# Nanobody replacements against an ArsR-type helix-turn-helix protein

The target is a bacterial protein containing an ArsR-type helix-turn-helix (HTH) domain. The site considered here combines helices, strands and loops. All structures and binding outcomes in this document come from computation rather than measurement.

Target sequence: MELVQLYRAFADATRLRILCVLQDGPLCVCHFQTVLAEPQVKISKHLGYLRERGLVVASRRGNWVIYALPPERARSTELEANLACLADCVKTDAEFKRDRARLKKLDVACSPVAGKRDAEAACGCAEAG

Starting nanobody: QVKLQESGGGLVQPGESLTLSCAVSVRDFFLYTLGWYRQAPGKQREMVASIDFIDGTEYLDSVKGRFTVSRDNTKNTVKLQMNSLKPEDTAIYYCNARFKIRGRGYNYWGQGTQVTVSS

Predicted structure:
Amino acid sequence: MELVQLYRAFADATRLRILCVLQDGPLCVCHFQTVLAEPQVKISKHLGYLRERGLVVASRRGNWVIYALPPERARSTELEANLACLADCVKTDAEFKRDRARLKKLDVACSPVAGKRDAEAACGCAEAG
Amino acid sequence: QVKLQESGGGLVQPGESLTLSCAVSVRDFFLYTLGWYRQAPGKQREMVASIDFIDGTEYLDSVKGRFTVSRDNTKNTVKLQMNSLKPEDTAIYYCNARFKIRGRGYNYWGQGTQVTVSS
């Protein structure tokens, strides 16, 4: 990825927030709406933007779409450095603090462990019918 | 429930090959780091091979070039191809699946399959 394209991807408040919350692990697409307090259509557009550029990865399991950062060894030096900078910067930013607070309140984050009803429903999002 | 089920172990002669397979019943299999560990009698369990969610691999030095780990995200399986087997490879081999989310780690083990290389 060209360096300018990386910084263009980082030059959006919503995309920075997405990248920040994914540093704590994978997250279902429906949970981004709760955690970021943003409309799902806006979030999906930004997730698509990031996925096209290899900055996030996604998997679909039935009705669930789960997003994650690439593994560390698949990150360019520039991506890794900028993610580290972002992780440091969020410690003092009120909006990122609110995002992390909402993330901590989630009782589920696509947990692989059966037996939690909210975890199963949340990872599946709403049943399509 | 999470289940890891190994197969493919057995008794072989030195220089022969075996393929171990592990079926992993988890949600979001593609996010897991999968691995093979082994435990010989009187020794501690040691990592043999691992493969992460974008197919990055690590190997124990003594098996590099002889063993190959692979994953199939459509069948939810991880395999270990073991070539040029030596008596020192004799052990119980365990499938492992690891997943980290929200600062929490999940770490699941299979029951193990015996590999015996006659001397």

Residues are numbered sequentially along each chain, without antibody-specific numbering. Every round modifies the incumbent, the best design so far, and is compared with it. The first incumbent is the starting nanobody, which has no reliably modelled placement on the target.

## Round 1: D52Y and F53M

Once D52Y and F53M are introduced into CDR2, the predicted interaction weakens. Neither design docks convincingly, so contacts cannot explain the decline.

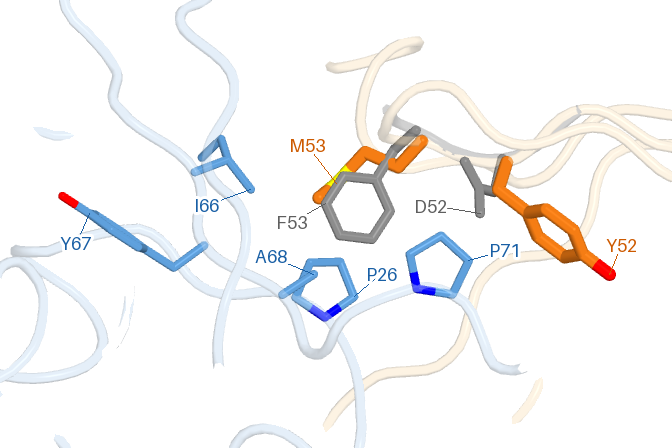
D52Y and F53M near target P26, I66 and P71, with the old binder overlaid on the new pose (old side chains gray, new orange, target blue). Only one of the repeated predictions is pictured each time, with dashes for its possible hydrogen bonds; some don't hold up in repeat predictions, and the text doesn't count them.

## Round 2: F53I and Y106H

F53I in CDR2 with Y106H in CDR3 disfavors predicted binding. Both side chains shrink, but the placement remains too uncertain to interpret.

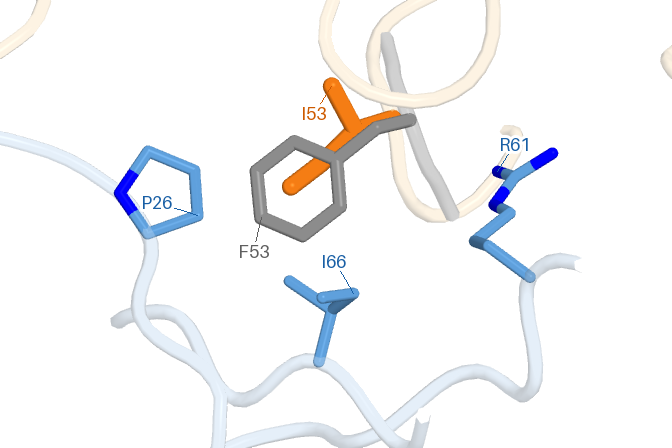
F53I near target P26, R61 and I66, with the old binder overlaid on the new pose.

## Round 3: G56E and I101Y

G56E in CDR2 with I101Y in CDR3 appears to impair modelled binding. The pair adds charge and bulk without yielding a dependable pose.

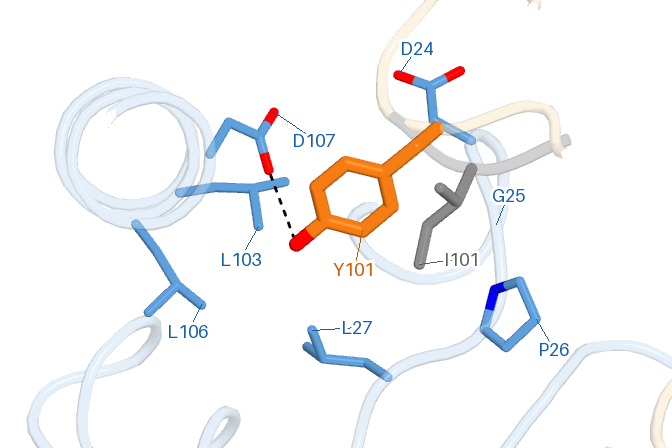
I101Y near target P26, L103 and L106.

## Round 4: Y32V and F53W

Y32V in CDR1 with F53W in CDR2 leaves predicted binding about level. The placement is still unresolved, and the starting design remains the incumbent.

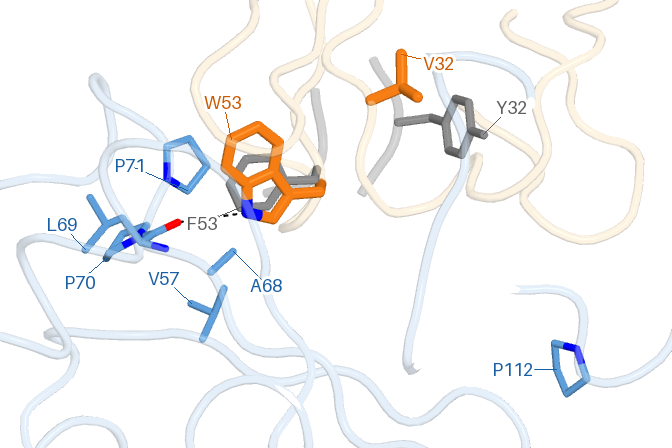
Y32V and F53W near target V57, P71 and P112.

## Round 5: S50D

In a word, the prediction for S50D in CDR2 is better. A credible pose emerges, with the aspartate forming a salt bridge to target R73. This charge pairing, unavailable to serine, plausibly anchors the loop. S50D is carried forward.

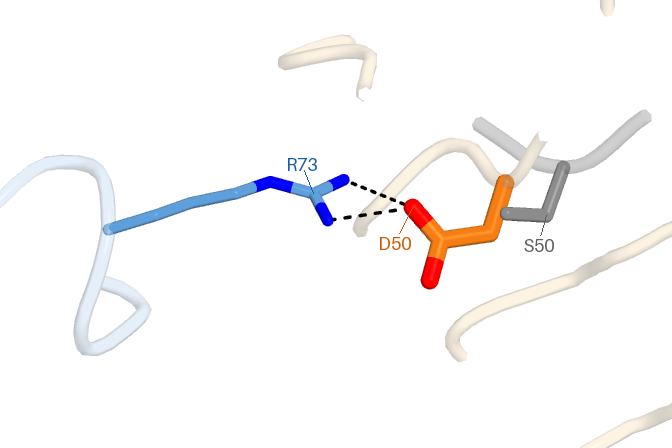
S50D beside target R73.

## Round 6: D50S and G56E

Once D50S and G56E enter CDR2, the predicted interaction weakens sharply. In the incumbent, D50 pairs with target R73 and the G56 backbone hydrogen-bonds to it; the variant has no trustworthy pose. The added glutamate apparently cannot compensate for the missing aspartate.

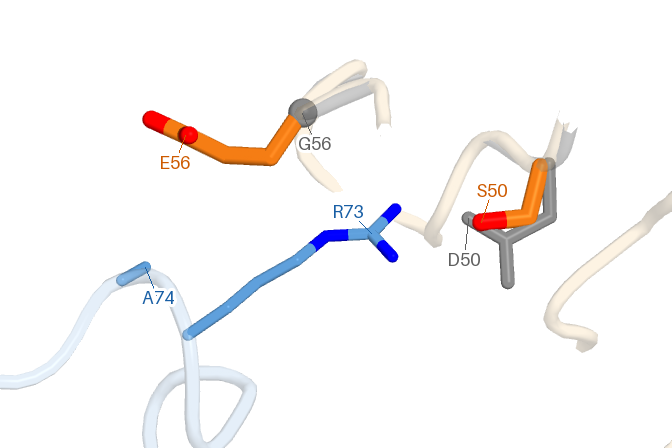
D50S and G56E near target R73 and A74, with the variant overlaid on the earlier pose.

## Round 7: Y32W and F53Y

Y32W in CDR1 with F53Y in CDR2 favors predicted binding. Y32 had no lasting contact, whereas the larger W32 reaches target P112. Y53 keeps phenylalanine's contacts with target V57 and A68, adding P71 and a hydrogen bond to the L69 backbone. Aromatic rings suit proline surfaces, so either replacement could contribute. Both are retained.

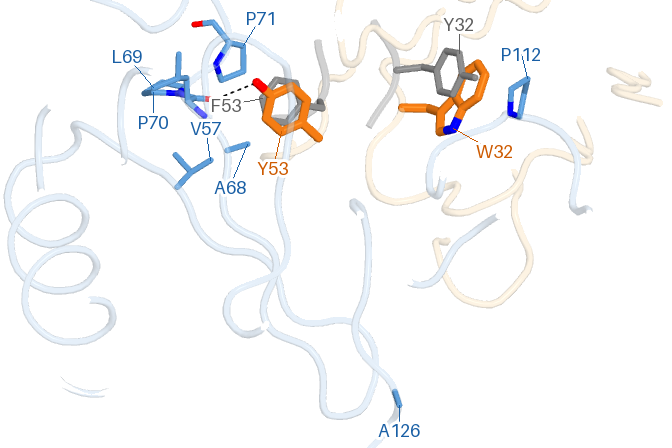
Y32W and F53Y with target V57, A68, L69, P71 and P112.

## Round 8: F99L and Y108I

F99L and Y108I, both in CDR3, appear to improve modelled binding. F99 rested on target P26, while L99 meets P112. Y108 only grazed P112, and I108 makes no persistent contact. Binder I101 also loses target C110, so the contacts do not readily explain the gain. Both replacements join the incumbent.

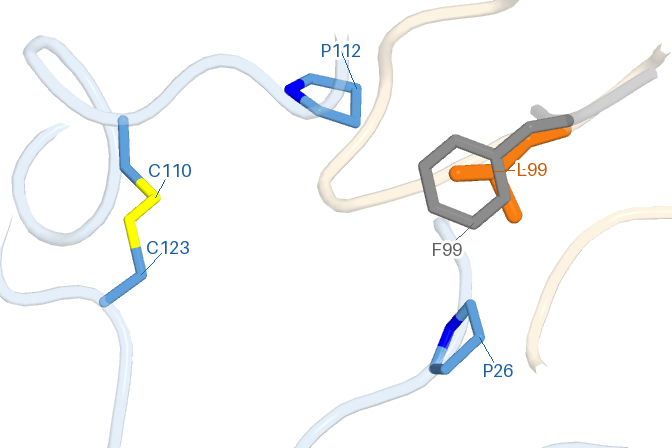
F99L near target P26 and P112.

## Round 9: D50S and K100L

D50S in CDR2 with K100L in CDR3 pushes predicted binding far downward. L100 keeps lysine's contact with target D24 but not its hydrogen bond to the Q23 backbone. Target R73 loses its salt bridge to D50, its packing with D52 and its hydrogen bond to G56. New bonds from binder R27 to target E120 and binder R102 to target C110 seem insufficient compensation.

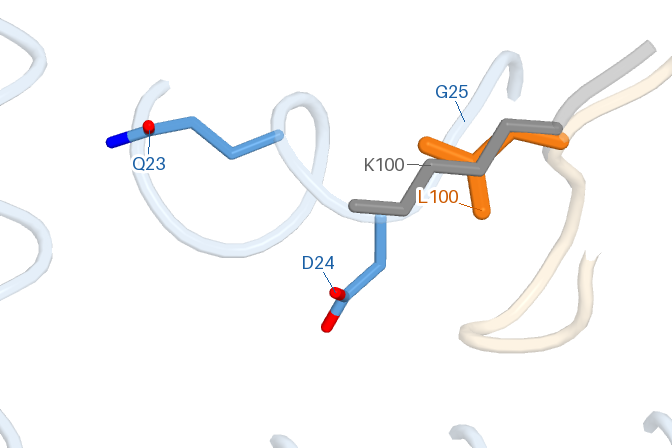
K100L near target Q23, D24 and G25.

## Round 10: Y53H and I101R

The prediction for Y53H in CDR2 with I101R in CDR3 is much worse. Y53 engaged target L69 and P71, and I101 lay against P26; the variant lacks a reliable pose. Both replacements bring greater polarity to largely nonpolar surfaces, and either could be responsible.

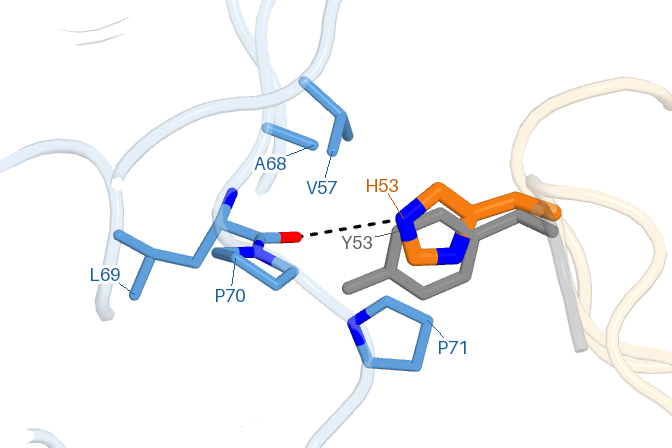
Y53H near target V57, L69 and P71.

## Round 11: D50V and Y53F

Once D50V and Y53F are introduced into CDR2, the predicted interaction weakens. F53 lies against target V57, A68 and P71 but lacks the hydroxyl that bonded to L69. Target R73 loses its salt bridges to D50 and E58, while binder D28 and F30 lose target R61 and S59, respectively. Nonpolar packing seemingly cannot replace these polar bonds.

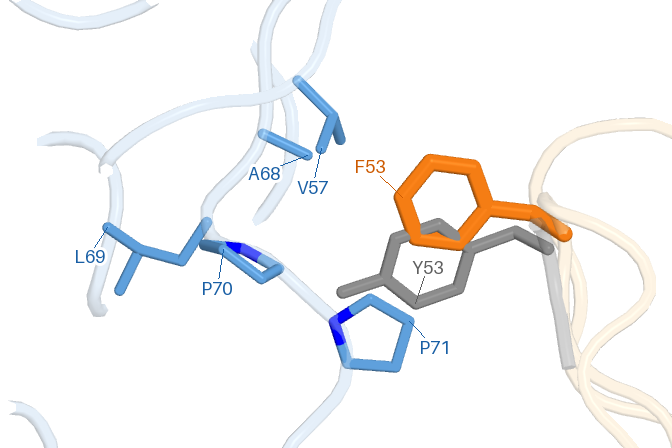
Y53F near target V57, A68, L69 and P71.

## Round 12: Y53K

Y53K in CDR2 strongly disfavors predicted binding. Tyrosine covered target P71 and bonded to the L69 backbone; with lysine, no dependable pose survives. A flexible, charged chain probably substitutes poorly for a ring here.

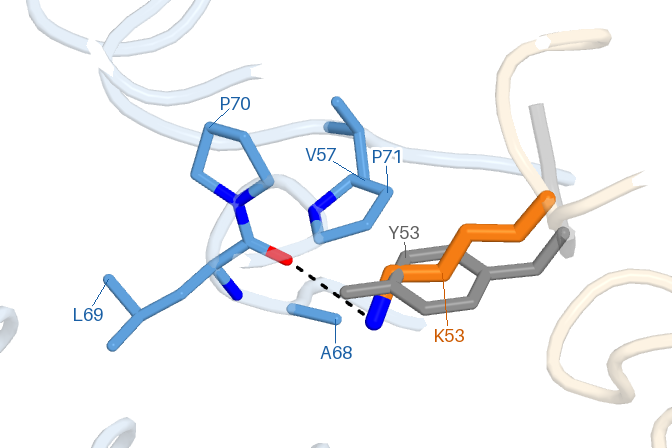
Y53K near target A68, L69 and P71.

## Round 13: D52G

D52G in CDR2 appears to impair modelled binding severely. D52 touched target P71 and formed a salt bridge with R73, and glycine does neither. The D50–R73 bridge and Y53–P71 contact also disappear, suggesting that D52 steadies the surrounding loop.

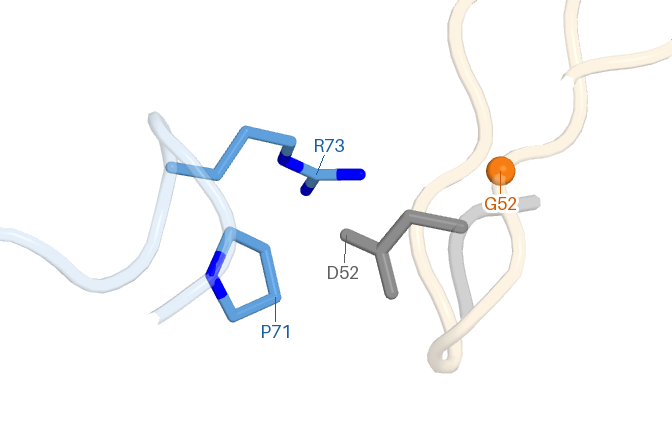
D52G beside target P71 and R73.

## Round 14: Y53G and G103A

Y53G in CDR2 with G103A in CDR3 pushes predicted binding steeply downward. G53 loses the bond to target L69 and scarcely reaches P71, while A103 loses glycine's backbone hydrogen bond with target D24. CDR1 contacts also rearrange, with F30 leaving target R61 and I66. Either replacement may account for the decline.

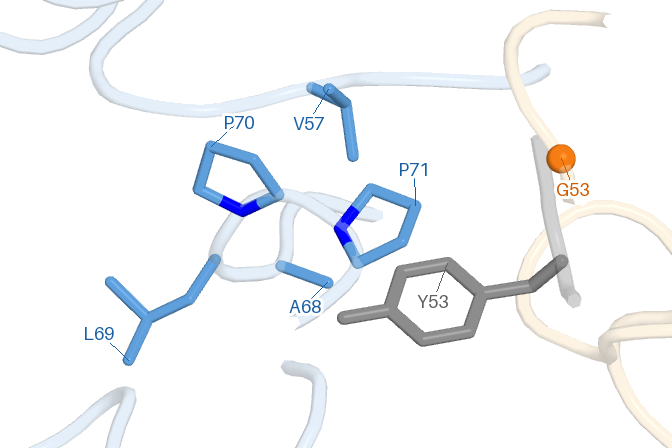
Y53G near target L69 and P71.

## Round 15: Y106L

For Y106L in CDR3, the prediction is worse. Tyrosine lay across target P112 and V113, whereas leucine holds no stable contact. This patch seems to require the ring's reach as well as hydrophobicity.

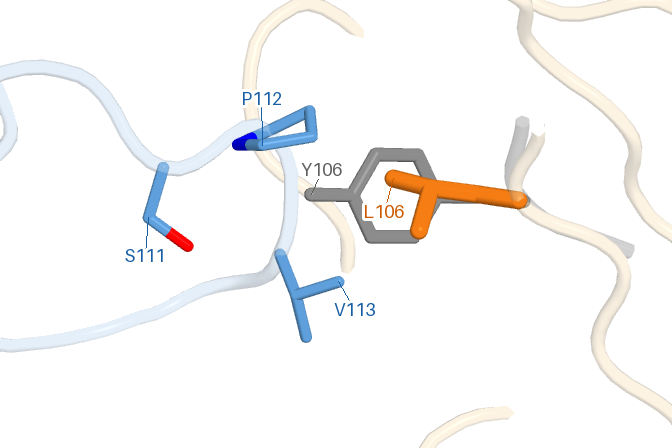
Y106L near target S111, P112 and V113.

## Round 16: D28L and I101F

Once D28L in CDR1 and I101F in CDR3 are introduced, the predicted interaction strengthens. Position 28 exchanges a salt bridge with target R61 for packing against E120 and C123 and a backbone hydrogen bond to E120. F101 keeps isoleucine's contact with target P26 and extends to C110 and P112. Binder R27 shifts from target C123 to A114 and E120, and binder R102 trades its D107 salt bridge for a hydrogen bond to H31. Broader nonpolar packing may outweigh the lost charge pairs. Both replacements are kept, their separate contributions unknown.

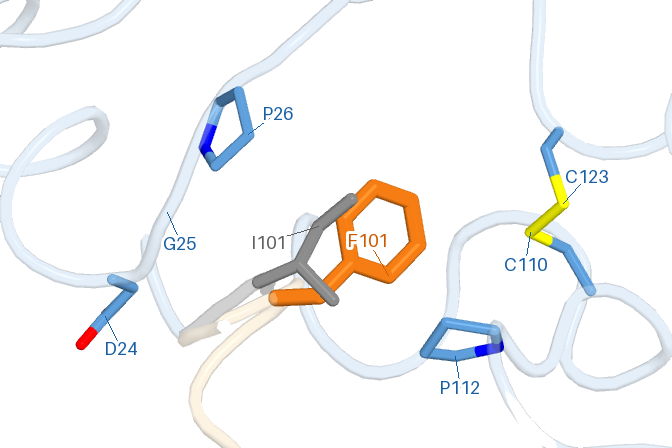
I101F with target P26, C110 and P112.

## Round 17: K100L

K100L in CDR3 has a roughly neutral influence on predicted binding. Leucine loses the hydrogen bond to the target Q23 backbone but touches D24 and G25, while binder L99 leaves target P26. The incumbent keeps its lysine. This tolerance suggests that D50S drove the decline in round 9, although the background differs.

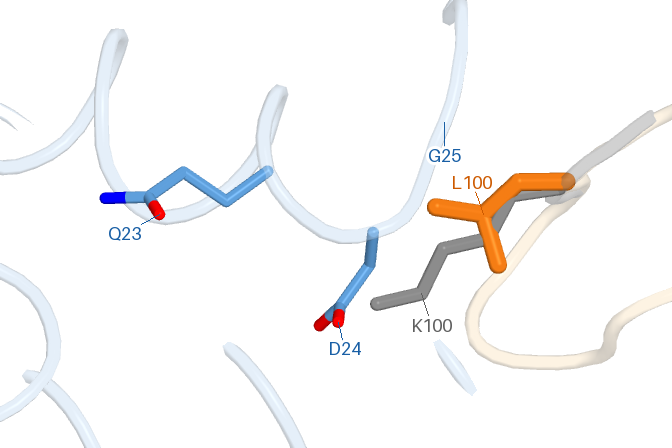
K100L beside target Q23, D24 and G25.

## The resulting design

The best design is that of round 16, carrying D28L, Y32W, S50D, F53Y, F99L, I101F and Y108I. Its predicted binding far exceeds that of the start, and its interface is modelled with confidence.

Final nanobody: QVKLQESGGGLVQPGESLTLSCAVSVRLFFLWTLGWYRQAPGKQREMVADIDYIDGTEYLDSVKGRFTVSRDNTKNTVKLQMNSLKPEDTAIYYCNARLKFRGRGYNIWGQGTQVTVSS

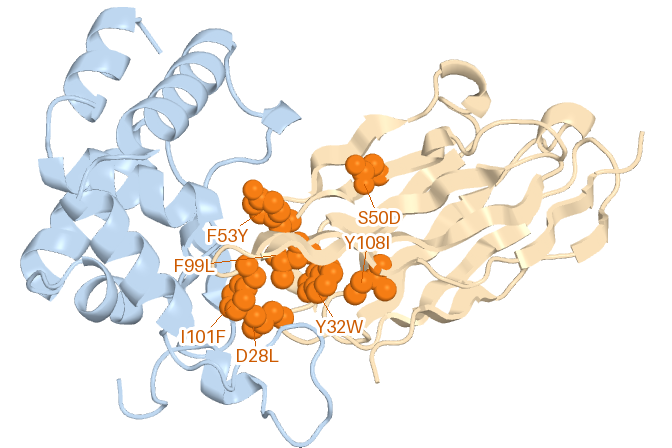
The final complex, with the target pale blue, the binder pale orange and side chains differing from the start shown as orange spheres.

## What the target wants from a binder

The predictions favor an acidic CDR2 around target R73. Binder D50 and D52 have the clearest support, with E58 and the G56 backbone completing the cluster. Beside it, they favor tyrosine at binder position 53, its ring against target V57, A68 and P71 and its hydroxyl available to the L69 backbone.

Around target P26, P112 and V113, the favored design presents hydrophobic, mostly aromatic side chains: W32, L99, F101 and Y106, of which only Y106 is tested alone. Binder L28 extends the packing to target E120 and C123, while the backbones of binder R102 and G103 bond to target D24. Binder position 100 accepts lysine or leucine.

The predictions argue against removing either aspartate facing R73, placing lysine at binder position 53, or shortening Y106 to leucine. Histidine or glycine at 53, arginine at 101 and alanine at 103 also warrant caution, though the evidence comes only from paired replacements.